Antibody Changes at the Surface of a Sphingomonas Lectin-Domain Protein

The target was a bulb-type lectin domain-containing protein from the bacterium Sphingomonas; the sequence shown may be one domain of it. The binder was an antibody Fv, a heavy-chain and a light-chain variable domain.

Target sequence: MRVLILAALALPLLAAKSDPLAGRVAGPPQRCISLMSQQGLYIADENLILAQQSGRRIWRANTVGRCSMQSLDTLIVDVYGSQVCRNDRYRVLRTGTSIPGPYCRFESFTPYEKPPKN

Starting design: VH: QVQLKQSGPGLVQPSQSLSITCTVSGFSLFNNKIHWVRQSPGKGLEWLGLIANGRNTAYSPAFISRLSISEDNSKSQVFFKMNSLQADDTAIYFCARTGLIRGSLAMDYWGQGTSVTVSS VL: DIVMTQSQKFMSTTVGDRVSITCKASQNINNLLAWYQQKPGQSPKLLIYSASNRYTGVPDRFTGSGSGTDFTLTISNMQSEDLADYFCQQYYSLAPYTFGGGTKLEIK

This is the structural model for those sequences.
């Protein structure tokens, strides 16, 4: 009988966050993204890495490796020039630690765009 | 040059709301955390909450029912709002940054503080 | 909540002395501790992070040590500009982060 009370208390807190990709249409994945046209890569939510290019386009990073992340963790990206590409490395600095976790790699980047207004 | 500049009223009547704006420069709110901390003679330094990566919030359990932290990344601003102020909320309110580029640093840059008095 | 205890609320000292300020955590926080200096009318300033790492621009007379539950800030060759309040802070547990009560250095 106590399970229903716990589930009800958790749902309002989870529903407070919007999905940053809601209503957007995914385009084909790209091997690289330009750092010159974006605010950089960041952890937007648990296991979600994004880059905001504009109000209409957000990039989602697709990753390889077991670098799990929580929403308040810190992303550390190894940058090699003006782009981030497939096989470039990142690490996660987890809340409650002082040493970054293991290296993981980007696989590709998927653009998400808002549909045009009527 | 990293800066955090605070604005907001210094005198608040009981039961009213406190609003403080922290305007940042020299860094992006993405991949950074902005904390709110207050300081009072009776309770010392108290952590109130944070906003991380321009969107993810966490609040101290003691304040979660009346505290809201939000942002406008296009203006490099973080907004602090606390409702239902009482006399023991009289304190200096700070915003402060933890930056990701310097590893697991604590709060390395602080705003100048906003002195808030709640008359009883 | 993790309680951070600075048992010495006031410490009297003289210029040139070596001063040690202690901080104790109510549970293991690894090395996730910062030390701050605060002068009257000013914001806190970061001195030490990760228990022992000196922040940029902090004189090398400031040394942090300890891990787990017991931490120390040491000021060697104390200077008059070092008269201030000193706070420890844990950033191990987010809900909430907590500060020590502070230690005020005074001239004898």
């Amino acid at each position: 009988m106590r399970v229903l009370i716990l589930a009800a208390l958790a749902l309002p807190l989870l529903a407070a966050k919007s999905d940053p990709l809601a209503g957007r249409v995914a385009g084909p994945p790209q091997r690289c993204i330009s750092l010159m046209s974006q605010q950089g890569l960041y952890i937007a939510d648990e296991n979600l890495i994004l880059a905001q290019q504009s109000g209409r386009r957000i990039w989602r990073a697709n990753t390889v490796g077991r670098c799990s992340m929580q929403s308040l963790d810190t992303l550390i990206v190894d940058v090699y020039g003006s782009q981030v590409c497939r096989n470039d490395r990142y690490r996660v600095l987890r809340t409650g630690t002082s040493i970054p976790g293991p290296y993981c790699r980007f696989e590709s980047f998927t653009p998400y765009e808002k549909p045009p207004k009527n | 040059q990293v800066q955090l500049k605070q604005s907001g009223p210094g005198l608040v009547q009981p039961s009213q709301s406190l609003s403080i704006t922290c305007t940042v420069s020299g860094f992006s709110l993405f991949n950074n955390k902005i904390h709110w901390v207050r300081q009072s003679p009776g309770k010392g330094l108290e952590w109130l909450g944070l906003i991380a990566n321009g969107r993810n919030t966490a609040y101290s359990p003691a304040f979660i029912s009346r505290l809201s932290i939000s942002e406008d990344n296009s203006k490099s601003q973080v907004f602090f709002k606390m409702n239902s102020l009482q006399a023991d909320d009289t304190a200096i309110y700070f915003c402060a940054r933890t930056g990701l580029i310097r590893g697991s640093l604590a709060m390395d840059y602080w705003g100048q503080g906003t002195s808030v008095t709640v008359s009883s | 909540d993790i309680v951070m205890t600075q048992s010495q609320k006031f410490m009297s000292t003289t210029v040139g002395d070596r001063v040690s300020i202690t901080c104790k955590a109510s549970q293991n926080i690894n090395n996730l501790l910062a030390w701050y200096q605060q002068k009257p009318g000013q914001s806190p300033k970061l001195l030490i992070y990760s228990a022992s790492n000196r922040y940029t621009g902090v004189p090398d007379r400031f040394t942090g040590s300890g891990s787990g539950t017991d931490f120390t800030l040491t000021i060697s060759n104390m200077q008059s500009e070092d008269l201030a309040d000193y706070f420890c802070q844990q950033y191990y547990s987010l809900a909430p982060y907590t500060f020590g009560g502070g230690t005020k250095l005074e001239i004898k």

Residues were numbered sequentially along each chain shown. The site combined strand residues, among them target Tyr42 to Asp45, Thr74 to Ile76 and Arg91, with loop residues around Lys17, Gln39, Ser71 and Gly96 to Pro100. In the starting model, heavy-chain Arg55, Asn53, Asn56 and Lys33 hydrogen-bonded through their side chains to target backbone. Heavy-chain Phe30 lay against target Gln39 and Tyr42, and light-chain Leu32 against target Gly96, Thr97 and Ser98.

The structures and the binding effects below were all computed; none was measured in a laboratory. Each mutant was compared with the working design, meaning the best predicted so far.

1. Heavy-chain Arg55Met with heavy-chain Ala58Trp / the target: unfavorable, by a large predicted margin, so the starting design remained the working design. Both positions are in CDR-H2. Arg55 had hydrogen-bonded to the backbone of target Ser18 and Ala44 and rested on Pro20, while Ala58 only grazed Leu72. The mutant gave no reliable placement. Methionine cannot replace arginine's charge or its hydrogen bonds, which may have contributed, but the bulky Trp58 was not tested separately.

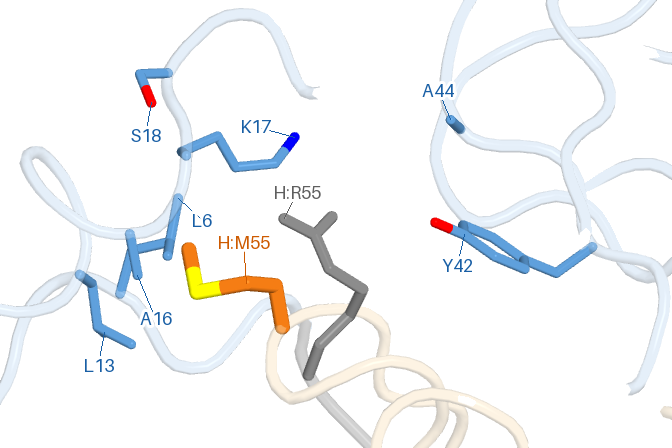
Heavy-chain Arg55Met near target Lys17, Ser18 and Ala44, with the old side chain gray, the new one orange and target residues blue. Throughout, dashed lines are the polar contacts of just the one model drawn; the discussion ignores those that don't recur across predictions.

2. Computed heavy-chain Gly103Tyr and Leu105Val vs. the working design; the predicted outcome was positive for binding, and the mutant became the new working design. Both changes are in CDR-H3. Gly103 had made only marginal contact with target Leu93. Tyr103 lay against target Ile76 and Pro100 and hydrogen-bonded to Arg91. Position 105 had no steady contact before or after. A plausible reading is that an aromatic side chain filled space that glycine left empty, though the pair was tested together.

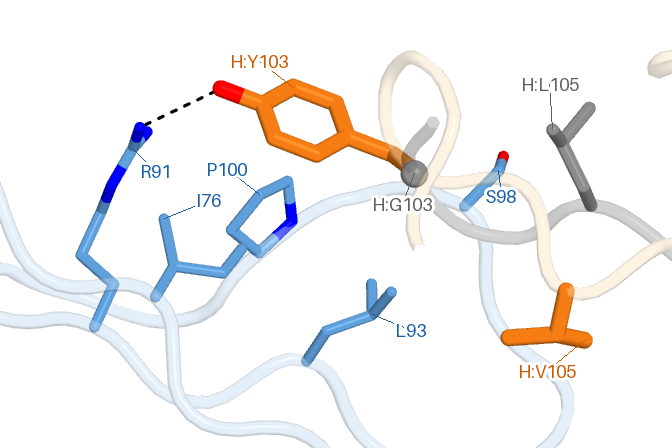
Heavy-chain Gly103Tyr and Leu105Val, with target Ile76, Arg91, Leu93, Ser98 and Pro100.

3. The heavy-chain Leu100Ile and light-chain Leu32Tyr changes together were predicted to hurt binding, and the working design was kept. In CDR-H3, Leu100 had covered target Thr74 and Ile76; Ile100 held neither steadily. In CDR-L1, Tyr32 stayed on target Gly96 and Thr97 but no longer met Ser98. Elsewhere, heavy-chain Asn56 lost its hydrogen bond to Lys17. The lost contact at position 100 may have mattered, but the two changes cannot be separated here.

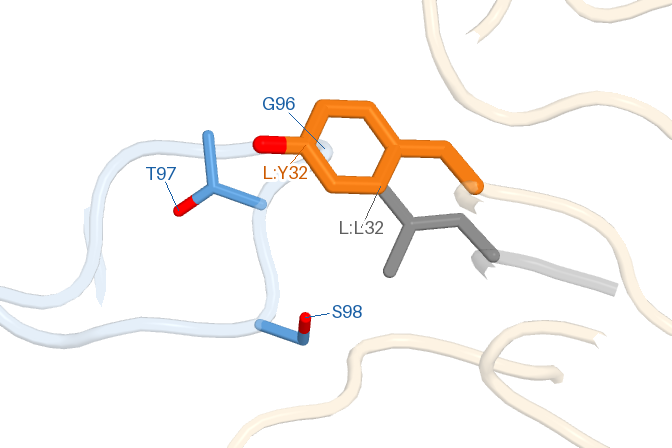
Light-chain Leu32Tyr beside target Gly96, Thr97 and Ser98.

4. What was modeled in this case was heavy-chain Ser28Phe with heavy-chain Tyr103Gly, and it appeared to impair predicted binding to the target severely; the working design stayed. In CDR-H1, Phe28 moved from Ser28's neighbor, target Gln38, to Gln39. In CDR-H3, Gly103 gave up target Ile76, Pro100 and the hydrogen bond to Arg91. The whole pose also shifted. Glycine has no side chain with which to make those contacts, which probably explains part of the drop, while the share due to Phe28 is unknown.

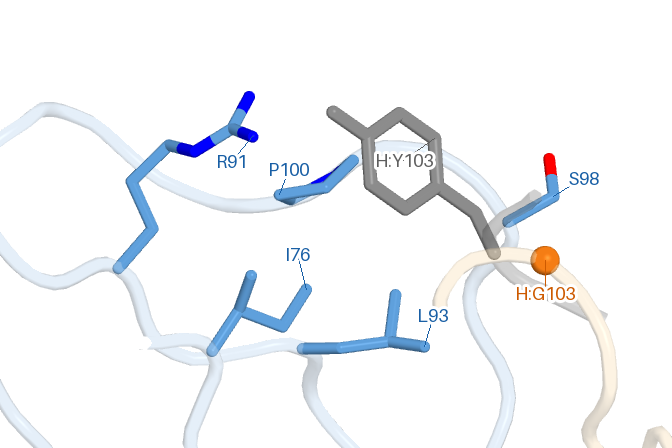
Heavy-chain Tyr103Gly, with target Ile76, Arg91 and Pro100 among the residues drawn.

5. Heavy-chain Phe30Asn with heavy-chain Asn56Leu / the target: unfavorable, again by a large predicted margin, and the working design was unchanged. Phe30, in CDR-H1, had covered target Gln39, Tyr42 and Gln52. Asn56, in CDR-H2, had hydrogen-bonded to Lys17 and to the backbone of Ser71. The model of the mutant was too uncertain to show what replaced these contacts. Leucine's side chain cannot hydrogen-bond, so a loss of polar contacts at position 56 is a reasonable suspicion, not an isolated cause.

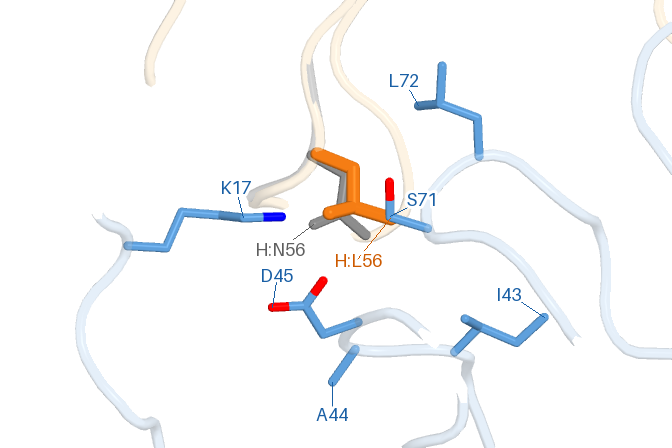
Heavy-chain Asn56Leu laid onto the earlier design's pose, near target Lys17, Ala44 and Ser71.

6. Computed heavy-chain Ser28Tyr and Tyr103Gln vs. the working design; the predicted outcome was strongly negative for binding, and nothing was carried forward. Tyr28 had no steady target contact, whereas Ser28 had touched Gln38. Gln103 still reached target Ile76 but lost Pro100 and the hydrogen bond to Arg91. Glutamine is polar but has no aromatic ring, which may be why it covered less of this patch.

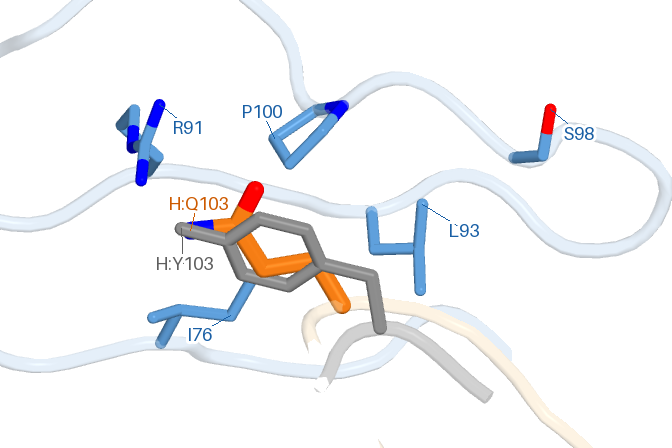
Heavy-chain Tyr103Gln, with target Ile76, Arg91 and Pro100 among the residues drawn.

7. The heavy-chain Leu50Gln, heavy-chain Ala52Ser and light-chain Tyr92Ser changes together were predicted to hurt binding badly, so the working design stood. The two heavy-chain residues, in CDR-H2, had each made only slight contact with target Leu72, and light-chain Tyr92, in CDR-L3, had done the same with Gly96. No dependable pose emerged. Such small contacts do not explain so large a loss, and the three changes cannot be ranked.

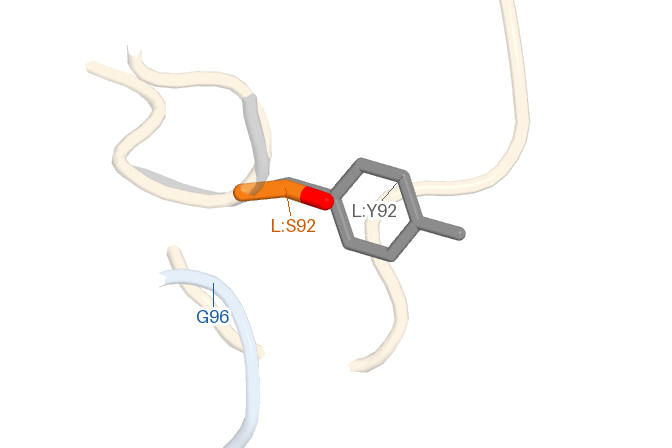
Light-chain Tyr92Ser laid onto the earlier design's pose, near target Gly96.

8. What was modeled in this case was heavy-chain Phe30Ile with heavy-chain Leu100Ile, and it appeared to impair predicted binding to the target, so the working design was retained. Ile30 kept target Tyr42 but lost Gln39 and Gln52. Ile100 lost Ile76 and kept only a trace of contact with Thr74. Isoleucine is greasy but smaller than phenylalanine and not aromatic, which fits the reduced coverage at position 30.

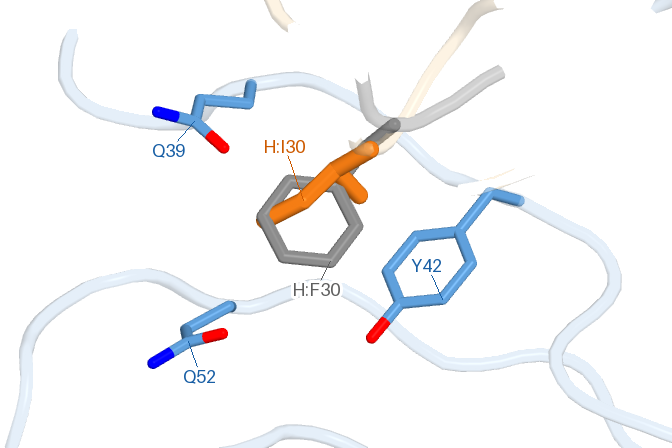
Heavy-chain Phe30Ile, with target Gln39, Tyr42 and Gln52.

9. Heavy-chain Phe30Ile, Arg55Trp and Asn56Arg / the target: unfavorable, by a large predicted margin, and the working design did not change. Arg55 had held the backbone of target Ser18 and Ala44, and Asn56 had held Lys17 and the backbone of Ser71. The mutant had no trustworthy pose. One possible factor is that Arg56 would put a positive charge where Asn56 had met the positively charged Lys17, but three changes were made at once.

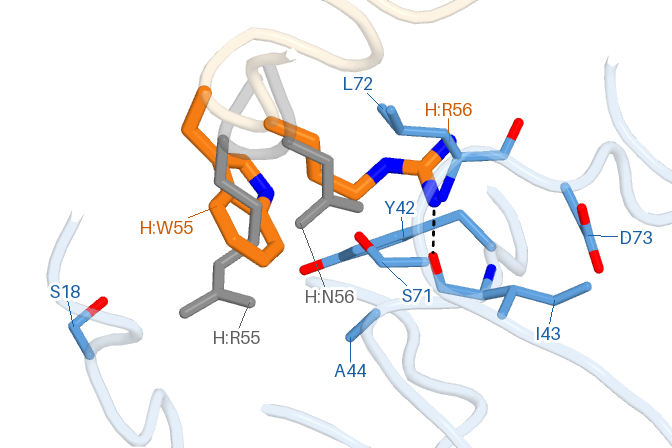
Heavy-chain Asn56Arg and Arg55Trp, with target Ser18, Ala44 and Ser71 among the residues drawn.

10. Computed heavy-chain Ala58Gln and light-chain Leu32Ile vs. the working design; the predicted outcome was strongly negative for binding, and the working design was kept. Ala58 had only brushed target Leu72, while light-chain Leu32 had rested on Thr97 and Ser98. Neither new side chain could be placed with confidence, so the contacts give no firm reason.

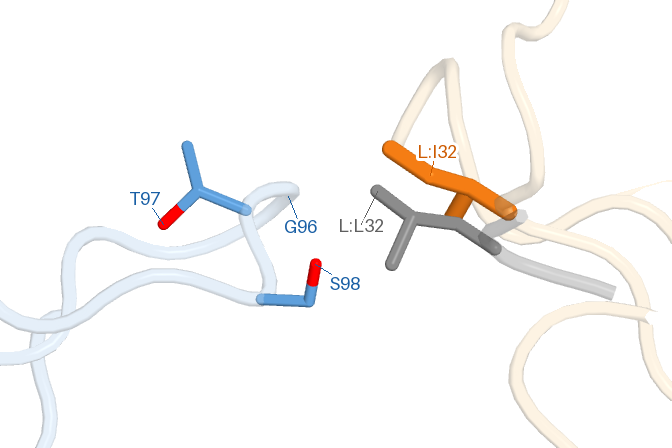
Light-chain Leu32Ile, with target Gly96, Thr97 and Ser98.

11. The light-chain Leu32Ile and light-chain Tyr92Lys changes together were predicted to help binding, and this mutant became the working design. Ile32 covered target Gly96, Thr97 and Ser98, while Lys92 touched Gly96 as lightly as Tyr92 had. Heavy-chain Ser28 also gained a hydrogen bond to Gln39. Ile32 had also been present in the previous mutant, so it does not by itself rule out a good design. That points some suspicion at Gln58, although Lys92 could have compensated.

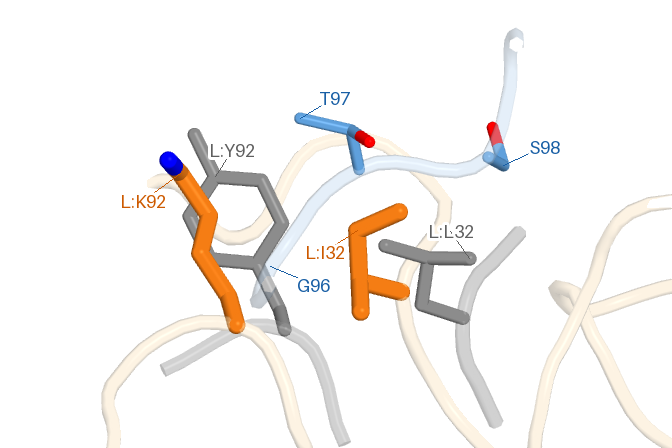
Light-chain Leu32Ile and Tyr92Lys, with target Gly96, Thr97 and Ser98.

12. What was modeled in this case was heavy-chain Phe30Tyr with heavy-chain Thr98Ala and Ala106Val, and it appeared to enhance predicted binding to the target; it was carried forward as the working design. Tyr30 met the same target residues as Phe30: Gln39, Tyr42 and Gln52. Positions 98 and 106, in CDR-H3, had no steady contact before or after. Tyrosine preserves the aromatic ring, but the contacts do not show where the gain came from.

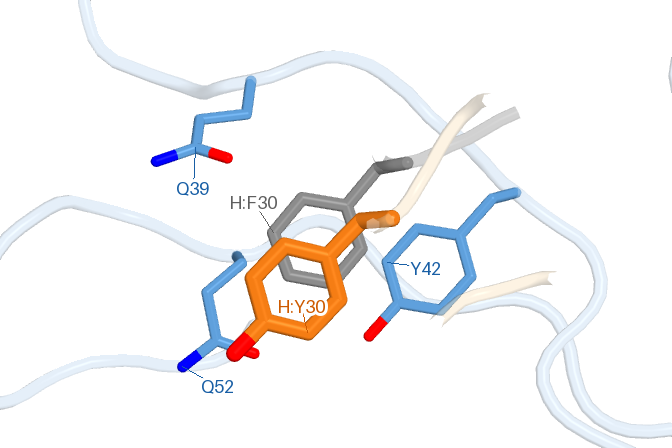
Heavy-chain Phe30Tyr, with target Gln39, Tyr42 and Gln52.

13. Heavy-chain Ala52Lys with light-chain Ile32Leu / the target: no effect to speak of in the prediction, and the working design stayed. Lys52 hydrogen-bonded to the backbone of target Ile43, Ser71 and Asp73 and lay on Leu72, where Ala52 had made only faint contact. Leu32 kept all three of Ile32's neighbors. The extra contacts brought no predicted gain, and the model does not show why.

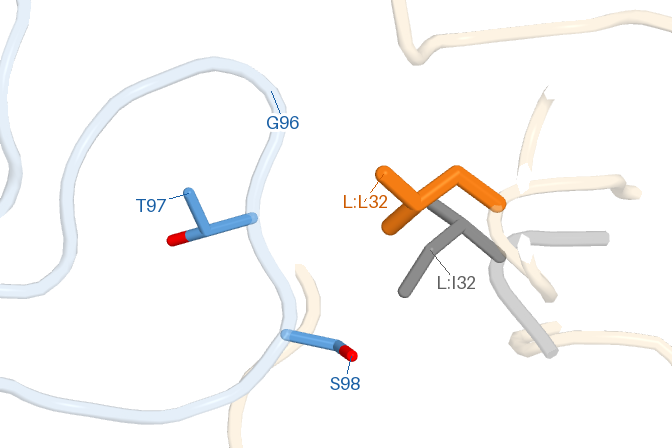
Light-chain Ile32Leu, with target Gly96, Thr97 and Ser98.

14. Computed heavy-chain Tyr30Lys, light-chain Lys92Tyr and light-chain Tyr97Leu vs. the working design; the predicted outcome was negative for binding, and the working design was kept. Lys30 held target Tyr42 but lost Gln39 and Gln52, and neighboring Ser28 lost its contacts with Gln39. Tyr92 touched Gly96 as faintly as Lys92, and Leu97 lost a slight contact with Thr95. Losing the aromatic ring at position 30 may have contributed, alongside the two light-chain changes.

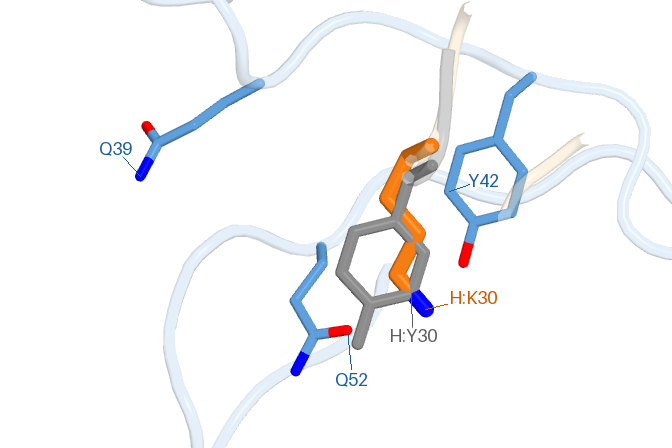
Heavy-chain Tyr30Lys, with target Gln39, Tyr42 and Gln52.

15. The heavy-chain Leu50Tyr and heavy-chain Asn53Ile changes together were predicted to hurt binding badly, and the working design stood. Asn53, in CDR-H2, had hydrogen-bonded to the backbone of target Ile43 and Ser71; Leu50 had only skimmed Leu72. The mutant's pose was unreliable. Isoleucine's side chain cannot form hydrogen bonds, a likely handicap here, though Tyr50 may share the blame.

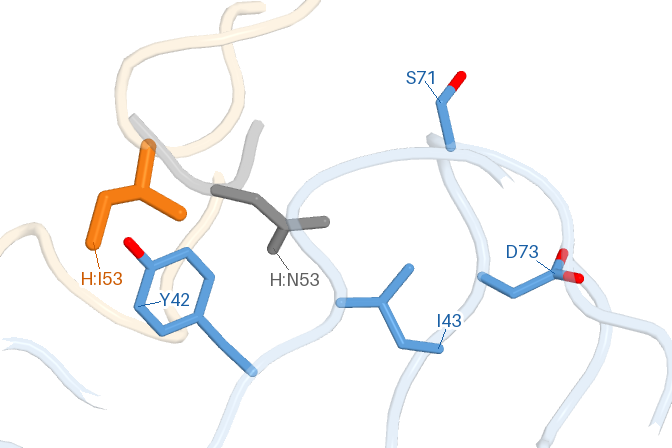
Heavy-chain Asn53Ile laid onto the earlier design's pose, with target Tyr42, Ile43, Ser71 and Asp73.

16. What was modeled in this case was heavy-chain Tyr30Asn with heavy-chain Asn56Gln, and it appeared to impair predicted binding to the target, so the working design was not replaced. Asn30 kept Gln39 but lost Tyr42 and Gln52. Gln56 still hydrogen-bonded to Ser71 and to the backbone of Ile43 and Ala44, but not to Lys17. Heavy-chain Asn31 and Asn53 also lost backbone hydrogen bonds, to Leu41 and Ile43. Asparagine's small, non-aromatic side chain plausibly covered less at position 30.

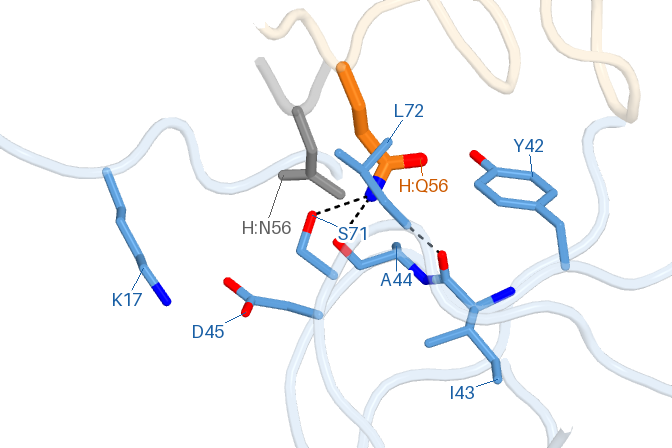
Heavy-chain Asn56Gln, with target Lys17, Ile43, Ala44 and Ser71 among the residues drawn.

The best design overall was the twelfth mutant, predicted to be far better than the start. It carried heavy-chain Phe30Tyr, Thr98Ala, Gly103Tyr, Leu105Val and Ala106Val, and light-chain Leu32Ile and Tyr92Lys.

Final design: VH: QVQLKQSGPGLVQPSQSLSITCTVSGFSLYNNKIHWVRQSPGKGLEWLGLIANGRNTAYSPAFISRLSISEDNSKSQVFFKMNSLQADDTAIYFCARAGLIRYSVVMDYWGQGTSVTVSS VL: DIVMTQSQKFMSTTVGDRVSITCKASQNINNILAWYQQKPGQSPKLLIYSASNRYTGVPDRFTGSGSGTDFTLTISNMQSEDLADYFCQQYKSLAPYTFGGGTKLEIK

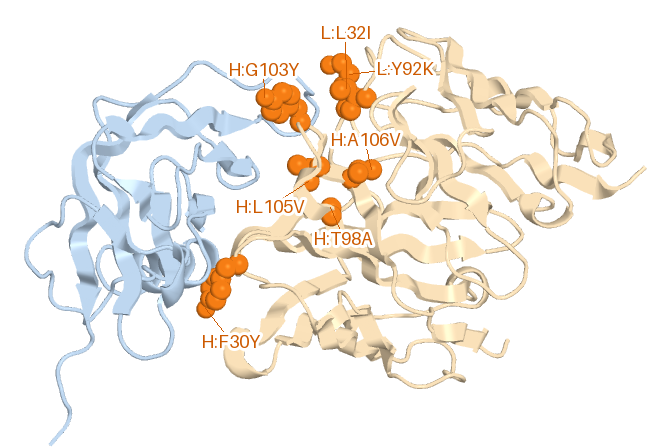
The whole final complex, with the target pale blue, the binder pale orange and the side chains that differ from the start as orange spheres.

What did this target want from a binder? The predictions favored an aromatic side chain at heavy-chain 30, against target Gln39, Tyr42 and Gln52: phenylalanine served and tyrosine was in the best design, while asparagine, isoleucine and lysine appeared only in losing mutants. They favored tyrosine at heavy-chain 103, near Ile76, Arg91 and Pro100, over glycine or glutamine. In CDR-H2 they favored polar side chains that reach target backbone: Arg55, Asn53 and Asn56. Every replacement tried at these three positions was in a losing mutant, even the closely related Gln56, though always alongside other changes. Light-chain 32 suited leucine or isoleucine, whereas tyrosine there came with a loss. Leucine looked preferable to isoleucine at heavy-chain 100, but isoleucine was never tested alone. The predictions also advise caution with larger side chains at heavy-chain 58 and with replacing Leu50, since those mutants all fared much worse, again never as single changes. Finally, added contacts did not guarantee a better prediction, as Lys52 showed.